# Mutating a minibinder against a Schlafen AlbA-2 domain protein

The target is a Schlafen AlbA-2 domain-containing protein from Brachybacterium phenoliresistens. All structures and effects below come from a structural model and, though plausible, have not been checked by experiment.

Target sequence: MSNSEFASTVSEVLLESSAYEMKQGLLRLESGASVITSTLFDRILRTVTAISNSFPKQGGHVLIGVADSDSDADRVYEIYGVSPIIYRTLRIVGVEREADAMGVSFDEYWDAVIRKISMSSKLDSSYAKRVAKSARVAVHEGRKMLVIDAPTTRDPVAFDGKYFERIGTSTEEVKDLIAFGRGFDL

Starting design: MSDSAEELLARLIRAMKRGNPGATRFFFLILATLNEDEQEIQQLVRRAARRAEERDEEERRRRR

Folding the sequences together gives this model.
Amino acid sequence: MSNSEFASTVSEVLLESSAYEMKQGLLRLESGASVITSTLFDRILRTVTAISNSFPKQGGHVLIGVADSDSDADRVYEIYGVSPIIYRTLRIVGVEREADAMGVSFDEYWDAVIRKISMSSKLDSSYAKRVAKSARVAVHEGRKMLVIDAPTTRDPVAFDGKYFERIGTSTEEVKDLIAFGRGFDL
Amino acid sequence: MSDSAEELLARLIRAMKRGNPGATRFFFLILATLNEDEQEIQQLVRRAARRAEERDEEERRRRR
Repeated sequence: MSNSEFASTVSEVLLESSAYEMKQGLLRLESGASVITSTLFDRILRTVTAISNSFPKQGGHVLIGVADSDSDADRVYEIYGVSPIIYRTLRIVGVEREADAMGVSFDEYWDAVIRKISMSSKLDSSYAKRVAKSARVAVHEGRKMLVIDAPTTRDPVAFDGKYFERIGTSTEEVKDLIAFGRGFDL
Repeated sequence: MSDSAEELLARLIRAMKRGNPGATRFFFLILATLNEDEQEIQQLVRRAARRAEERDEEERRRRR
């Protein structure tokens, strides 16, 4: 992803907060973490579907390597010795430290992420392929971030046989499927 | 059951006829979550199917 493409993505994120999500990383934010757990990764994919469902005509983004709070950024520093780079209010911590913690190269880390998206048993395969194809690495001042797009959709997107949507700052399971379904151009 | 449910199910039936697996999954999940008696659900689906056919016929007329 070019510098100008990343700057445009950040502008969109700052304009519509419910259409995006920021995560410091894919490993649990604990000393000694060395694997991407399915629980944490599935929560990210669930949020990707929820953004597509809530913004079916616009889509959205999930940024990995951006701390969502000062508390998370402080924990990244405590565990990894990485201080955030502040860019337009974003706390950029990057994800290279996670490849190191896993004992793999960044290319291996990236390949694992793409494989977990494209081969997810929780997503319809066509949706998973769309997400995997649009996923990109952004670099800012030497720090690598993952940009995962929530693609536009004409129909509701399932996650693990259920449907999720964005309500303010959270990802919530849909309770009223009739009301939910009316929001789509089927 | 409401008219909005019938209209949504009709739209889903049309999408299913186009071979859309996402619409198919959503259609059957809706039916599974309706806690109505079986006769009411069958009547709703029949009405929705008729509405879907009407919509298809209207579209064919506009394209002539």

The binder has 64 residues, so every higher residue number here belongs to the target. Two binder helices lie against a short target helix and nearby loops. On the first, Ser4, Ala5, Leu8 and Leu12 rest along target Ile178, Gly181, Arg182 and Leu186, while Arg11 and Arg18 hydrogen-bond to the target backbone. On the second, Phe26 sits among Pro156, Tyr163, Leu177, Phe180 and Gly181, with Leu29, Ile30 and Thr33 also touching Leu177. Binder Asn20 and Arg25 pair with Asp155 and Asp124, respectively. Each variant is made from, and compared with, the best design so far, called the working design.

1. N20S is predicted to improve binding. In the binder's loop, serine hydrogen-bonds to target Asp155 just as asparagine did. The shorter side chain may make that bond more comfortably, but the contacts alone do not explain the gain. The variant becomes the working design.

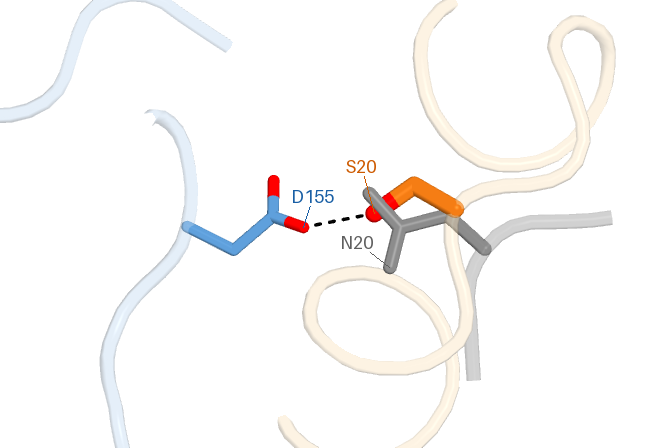
N20S beside target Asp155, with the old side chain gray, the new one orange and target residues blue. Only one of the repeated predictions is pictured each time, with dashes for its possible hydrogen bonds; the description keeps to bonds found in a majority of the models.

2. R11F is expected to reduce affinity sharply, and the model cannot place the binder reliably. Arg11 hydrogen-bonds to the backbone of target Phe184 and lies against Leu186. A phenyl ring offers nonpolar surface but no hydrogen-bond donor, which may account for the loss.

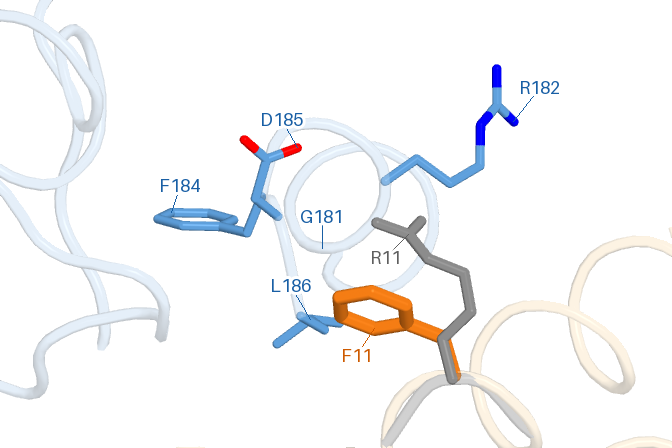
R11F overlaid on the earlier pose, near target Phe184 and Leu186.

3. S4D/R18T/S20K underperforms badly in silico, with no dependable binding position. It replaces three hydrogen-bonding residues: in the working design Ser4 bonds to target Arg182, Arg18 to the Leu186 backbone and Ser20 to Asp155. Threonine probably lacks arginine's reach, but no one mutation can be blamed.

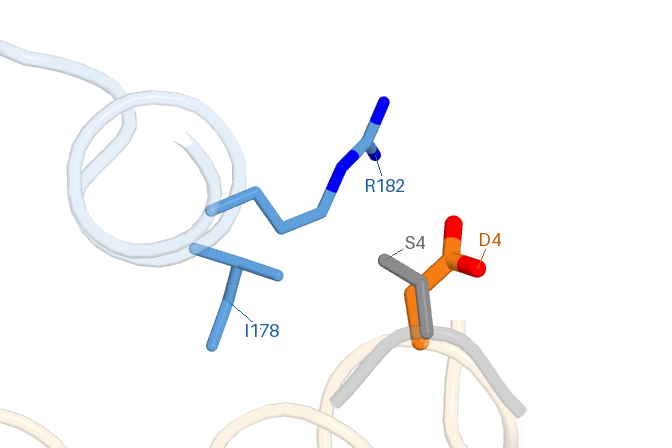
S4D overlaid on the earlier pose, near target Ile178 and Arg182.

4. L8F/R11D/F26L is predicted to impair binding severely, leaving the complex uncertain. Position 8 puts a larger side chain against target Ile178 and Gly181, position 11 again loses its donor, and position 26 gives up the ring that lies between Pro156 and Tyr163. Any of these could be responsible.

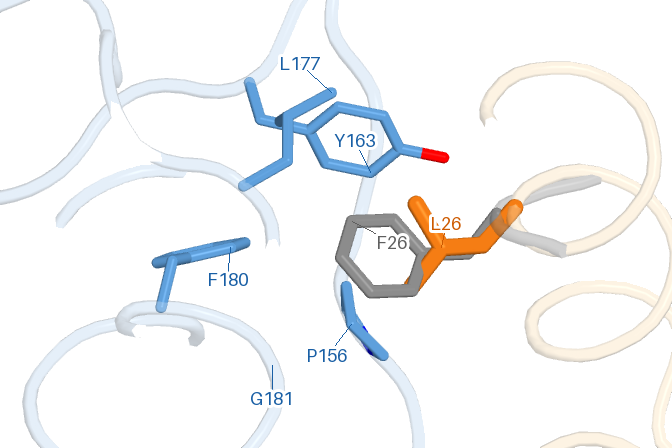
F26L overlaid on the earlier pose, among target Pro156, Tyr163, Leu177, Phe180 and Gly181.

5. L8V/P21R/L29F is expected to enhance affinity. Val8 keeps leucine's contacts with target Ile178 and Gly181 and adds Arg182. Arg21 forms a salt bridge with Asp124, where proline had no lasting contact. The larger Phe29 retains Tyr163 and Leu177 and also reaches Lys162, while binder Thr33 regains its contact with Leu177. The credit cannot be divided, and all three mutations are carried forward.

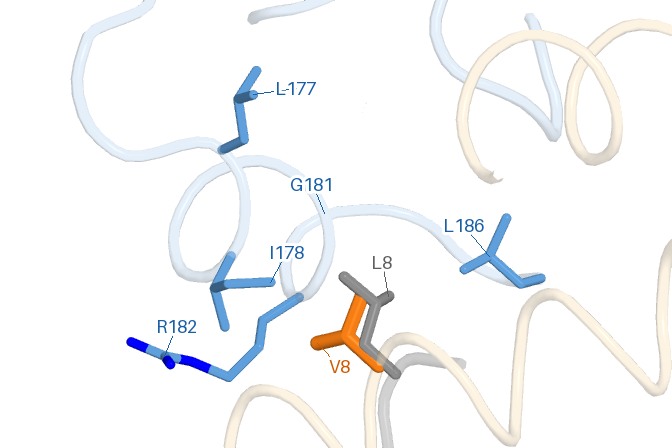
L8V beside target Ile178, Gly181 and Arg182.

6. R25L/F29Y is predicted to leave binding about the same. Leu25 gives up the salt bridge with target Asp124 and only grazes Tyr163, while Tyr29 touches the same residues as phenylalanine. The bridge may be dispensable because binder Arg21 is still available to Asp124. The working design stands.

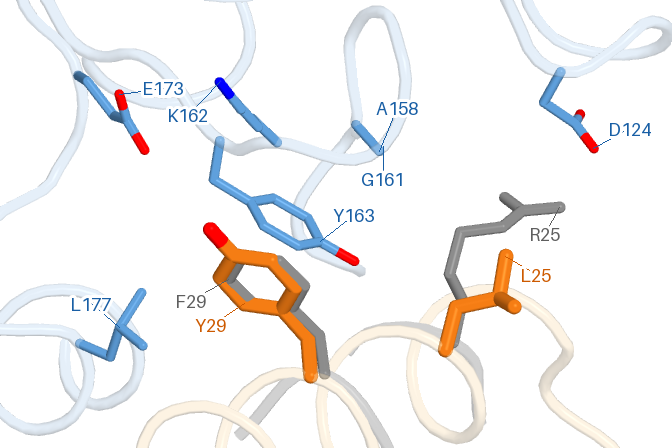
F29Y and R25L near target Asp124, Lys162, Tyr163 and Leu177.

7. I30V/E54R is expected to hurt. One carbon shorter than isoleucine, Val30 still touches target Leu177 but no longer reaches Ile178. Position 54, on the binder's third helix, has no persistent target contact in either form, so the lost hydrophobic packing is the likelier cause.

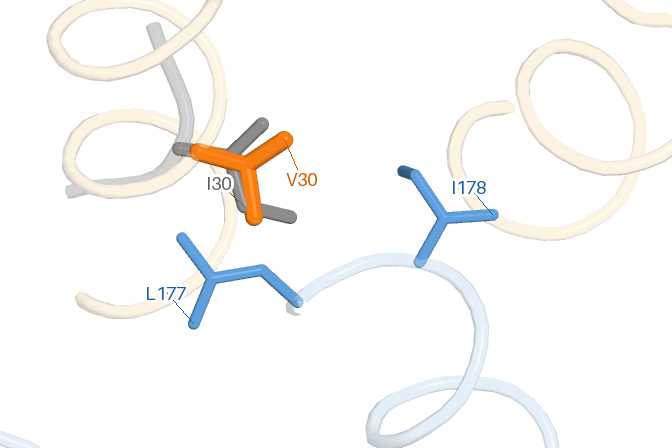
I30V beside target Leu177 and Ile178.

8. R25L/F26N/F29Y is predicted to impair binding greatly, and no reliable complex emerges. It differs from variant 6 only by F26N, which isolates that mutation on this background. A small polar amide is presumably a poor substitute for a ring surrounded by target Pro156, Tyr163, Leu177 and Phe180.

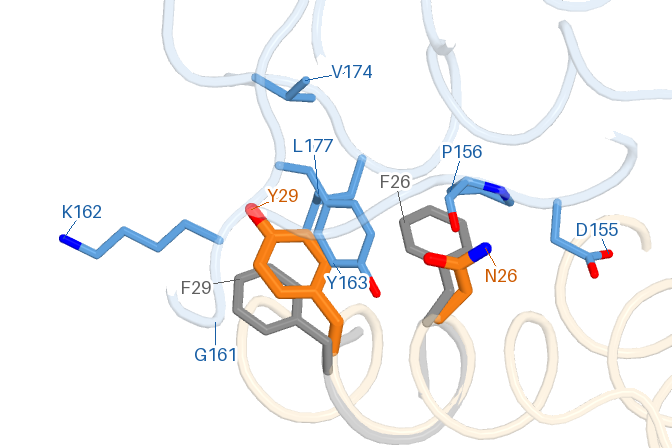
F26N and F29Y overlaid on the earlier pose, near target Pro156, Tyr163 and Leu177.

9. R11N/L12G underperforms by a wide margin in silico, with the binder's placement in doubt. Both original residues lie against target Leu186. Asparagine can donate a hydrogen bond but may be too short to reach the Phe184 backbone, and glycine removes a packing side chain and tends to weaken helices. Their effects cannot be separated.

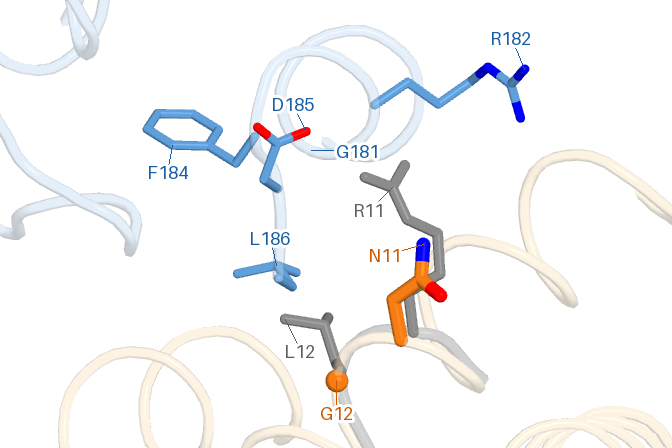
R11N and L12G near target Phe184 and Leu186.

10. L12F/R21A is expected to have little effect on affinity. Phe12 extends leucine's contact with target Leu186 to Pro156 and Gly181, while Ala21 loses the salt bridge with Asp124. Binder Arg11 leaves Leu186 and gains hydrogen bonds to the Gly181 and Arg182 backbone. The variant is not adopted.

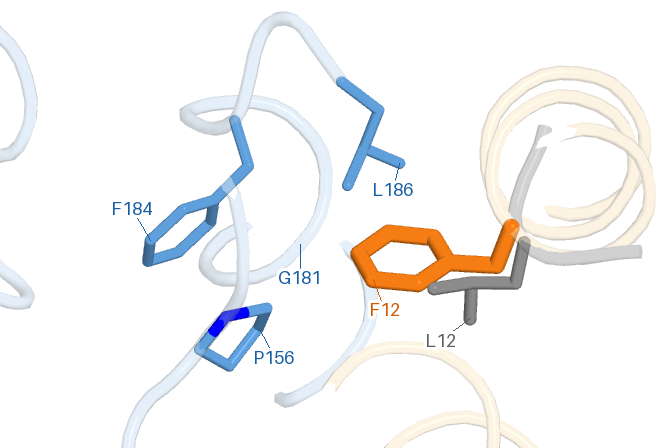
L12F among target Pro156, Gly181 and Leu186.

11. L12F alone is expected neither to help nor to hurt. The ring makes the same added contacts, and binder Arg11 again trades Leu186 for a backbone bond, here to target Arg182. Broader packing thus brings no net gain, and comparison with variant 10 suggests that the Arg21 bridge contributes little on this background. Leu12 stays.

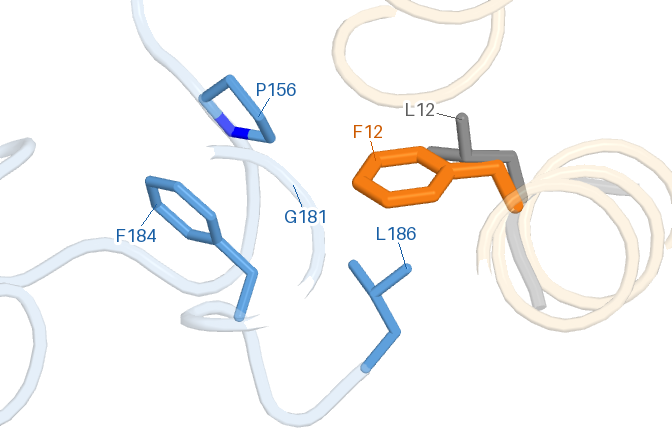
L12F near target Pro156, Gly181, Phe184 and Leu186.

12. L12F/R21N/A23K is expected to reduce affinity drastically, and the model finds no trustworthy arrangement. Since Phe12 and the loss of Arg21 were tolerated together, suspicion falls on Lys23. Alanine there just brushes target Asp155, and a long lysine may not fit despite its complementary charge. An effect of Asn21 cannot be excluded.

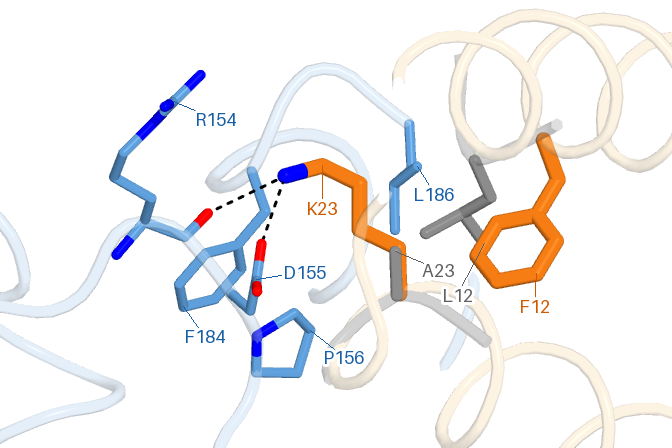
A23K and L12F near target Arg154, Asp155, Pro156 and Leu186.

13. A5V is predicted to impair binding substantially. Valine touches target Ile178 as alanine did, but binder Val8 loses Gly181 and Arg182. The two extra methyl groups probably hold the first helix away from the target.

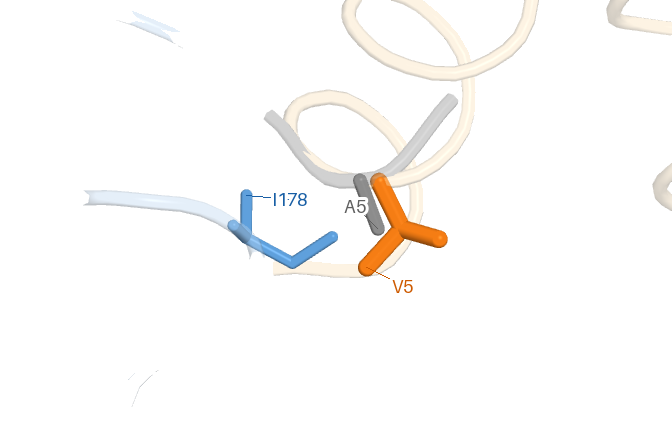
A5V beside target Ile178.

14. A5K/R25Q/F26A underperforms heavily in silico, and the binder settles in a different position. Lys5 and Ala26 make no lasting target contact, and Gln25 lies against Leu186 instead of pairing with Asp124. Enlarging position 5 and removing the ring at 26 both echo earlier losses, so either could drive the shift.

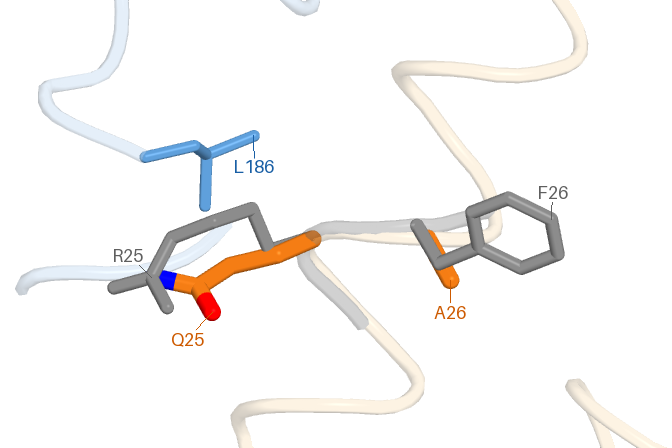
F26A and R25Q near target Leu186, with the earlier binder overlaid on the new pose.

15. S4A/T33N is expected to help. Ala4 gives up serine's hydrogen bond to target Arg182 and only lightly touches it and Ile178, while Asn33 rests on Leu177 as threonine did. The contacts offer no clear explanation, though alanine may steady the start of the helix. Both mutations enter the working design.

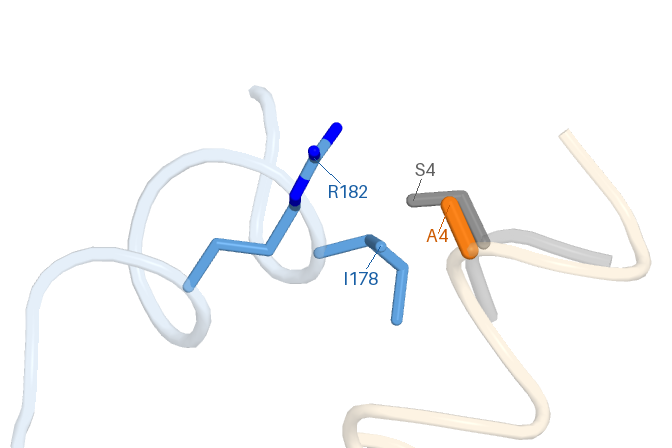
S4A near target Ile178 and Arg182.

16. A5L is expected to hurt considerably, with no reliable placement of the binder. Like valine, leucine offers hydrophobic surface to target Ile178, but the gap there seems to admit little more than alanine's methyl group.

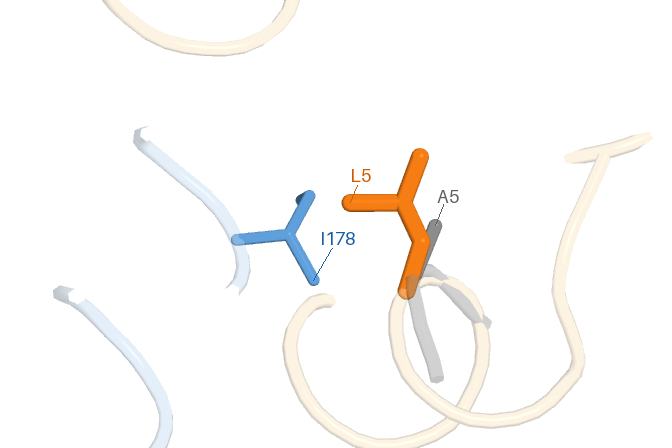
A5L overlaid on the earlier pose, beside target Ile178.

17. A15Y is predicted to weaken binding severely, and the complex again becomes uncertain. Ala15, on the first helix, makes only glancing contact with target Leu186. A bulky tyrosine would probably crowd the target's chain end, which binder Arg11, Leu12 and Arg18 also hold.

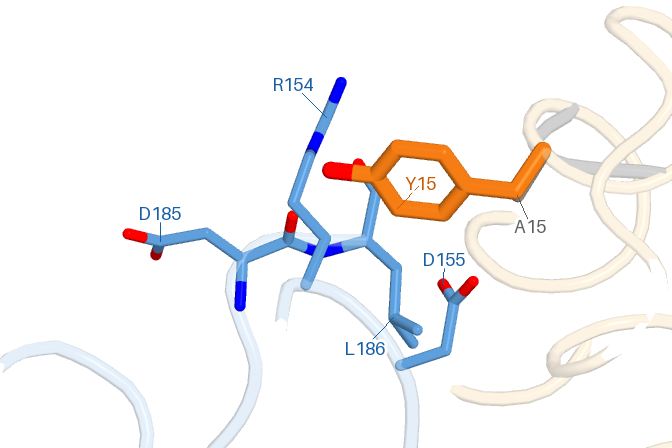
A15Y overlaid on the earlier pose, near target Arg154, Asp155, Asp185 and Leu186.

18. A32G/D37S/E54R performs about as well as the working design in silico and is not kept. None of these binder positions touches the target consistently, before or after mutation. The apparent tolerance of E54R supports I30V as the cause of the loss in variant 7.

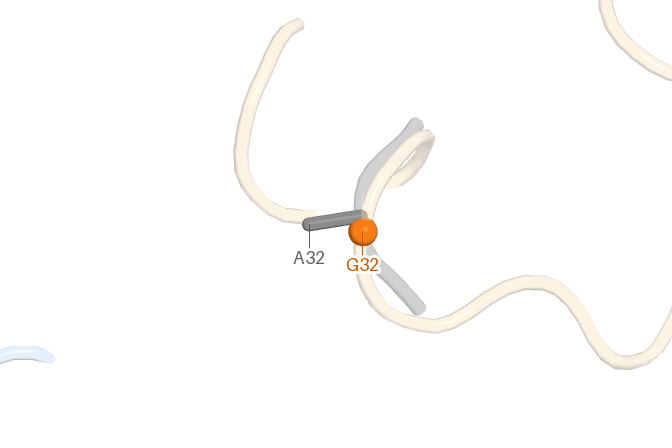
A32G, with no target residue close enough to be drawn.

The best design overall is variant 15, which carries S4A/L8V/N20S/P21R/L29F/T33N. It far outperforms the starting design in silico, and its interface is predicted with confidence.

Final design: MSDAAEEVLARLIRAMKRGSRGATRFFFFILANLNEDEQEIQQLVRRAARRAEERDEEERRRRR

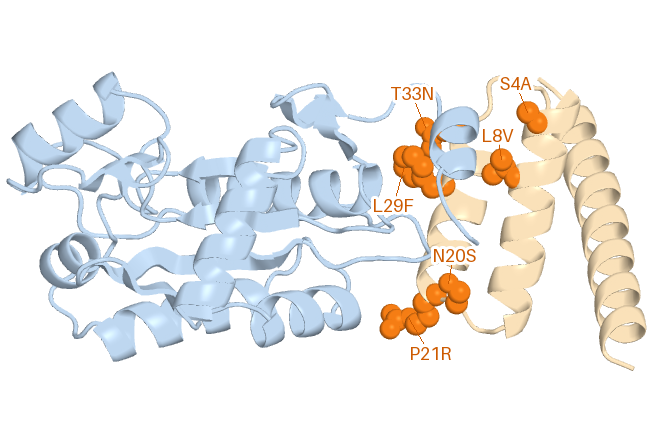
The final complex, with the target pale blue, the binder pale orange and side chains that differ from the start as orange spheres.

For this target, the predictions favor a hydrophobic center with closely fitted edges. Binder Phe26 fills the site formed by target Pro156, Tyr163, Leu177, Phe180 and Gly181. Beside it, an aromatic residue at 29 covers Lys162, Tyr163 and Leu177, and Ile30 spans Leu177 and Ile178. Along the first helix, the model prefers alanine at 5 and 15, and accepts valine at 8 and leucine or phenylalanine at 12. Ala4 and Asn33 are supported only as a pair.

Among polar contacts, the predictions favor Arg11 reaching the target backbone at Phe184 and a small serine at 20 bonding to Asp155. Arg18 bonds to the Leu186 backbone despite the like charge of nearby Arg154, though it is never tested alone. Either Arg21 or Arg25 appears replaceable while the other remains to face Asp124. The changes to avoid are added bulk at 5 and 15, loss of the ring at 26 or the arginine at 11 and, less certainly, a shorter side chain at 30 or a long one at 23.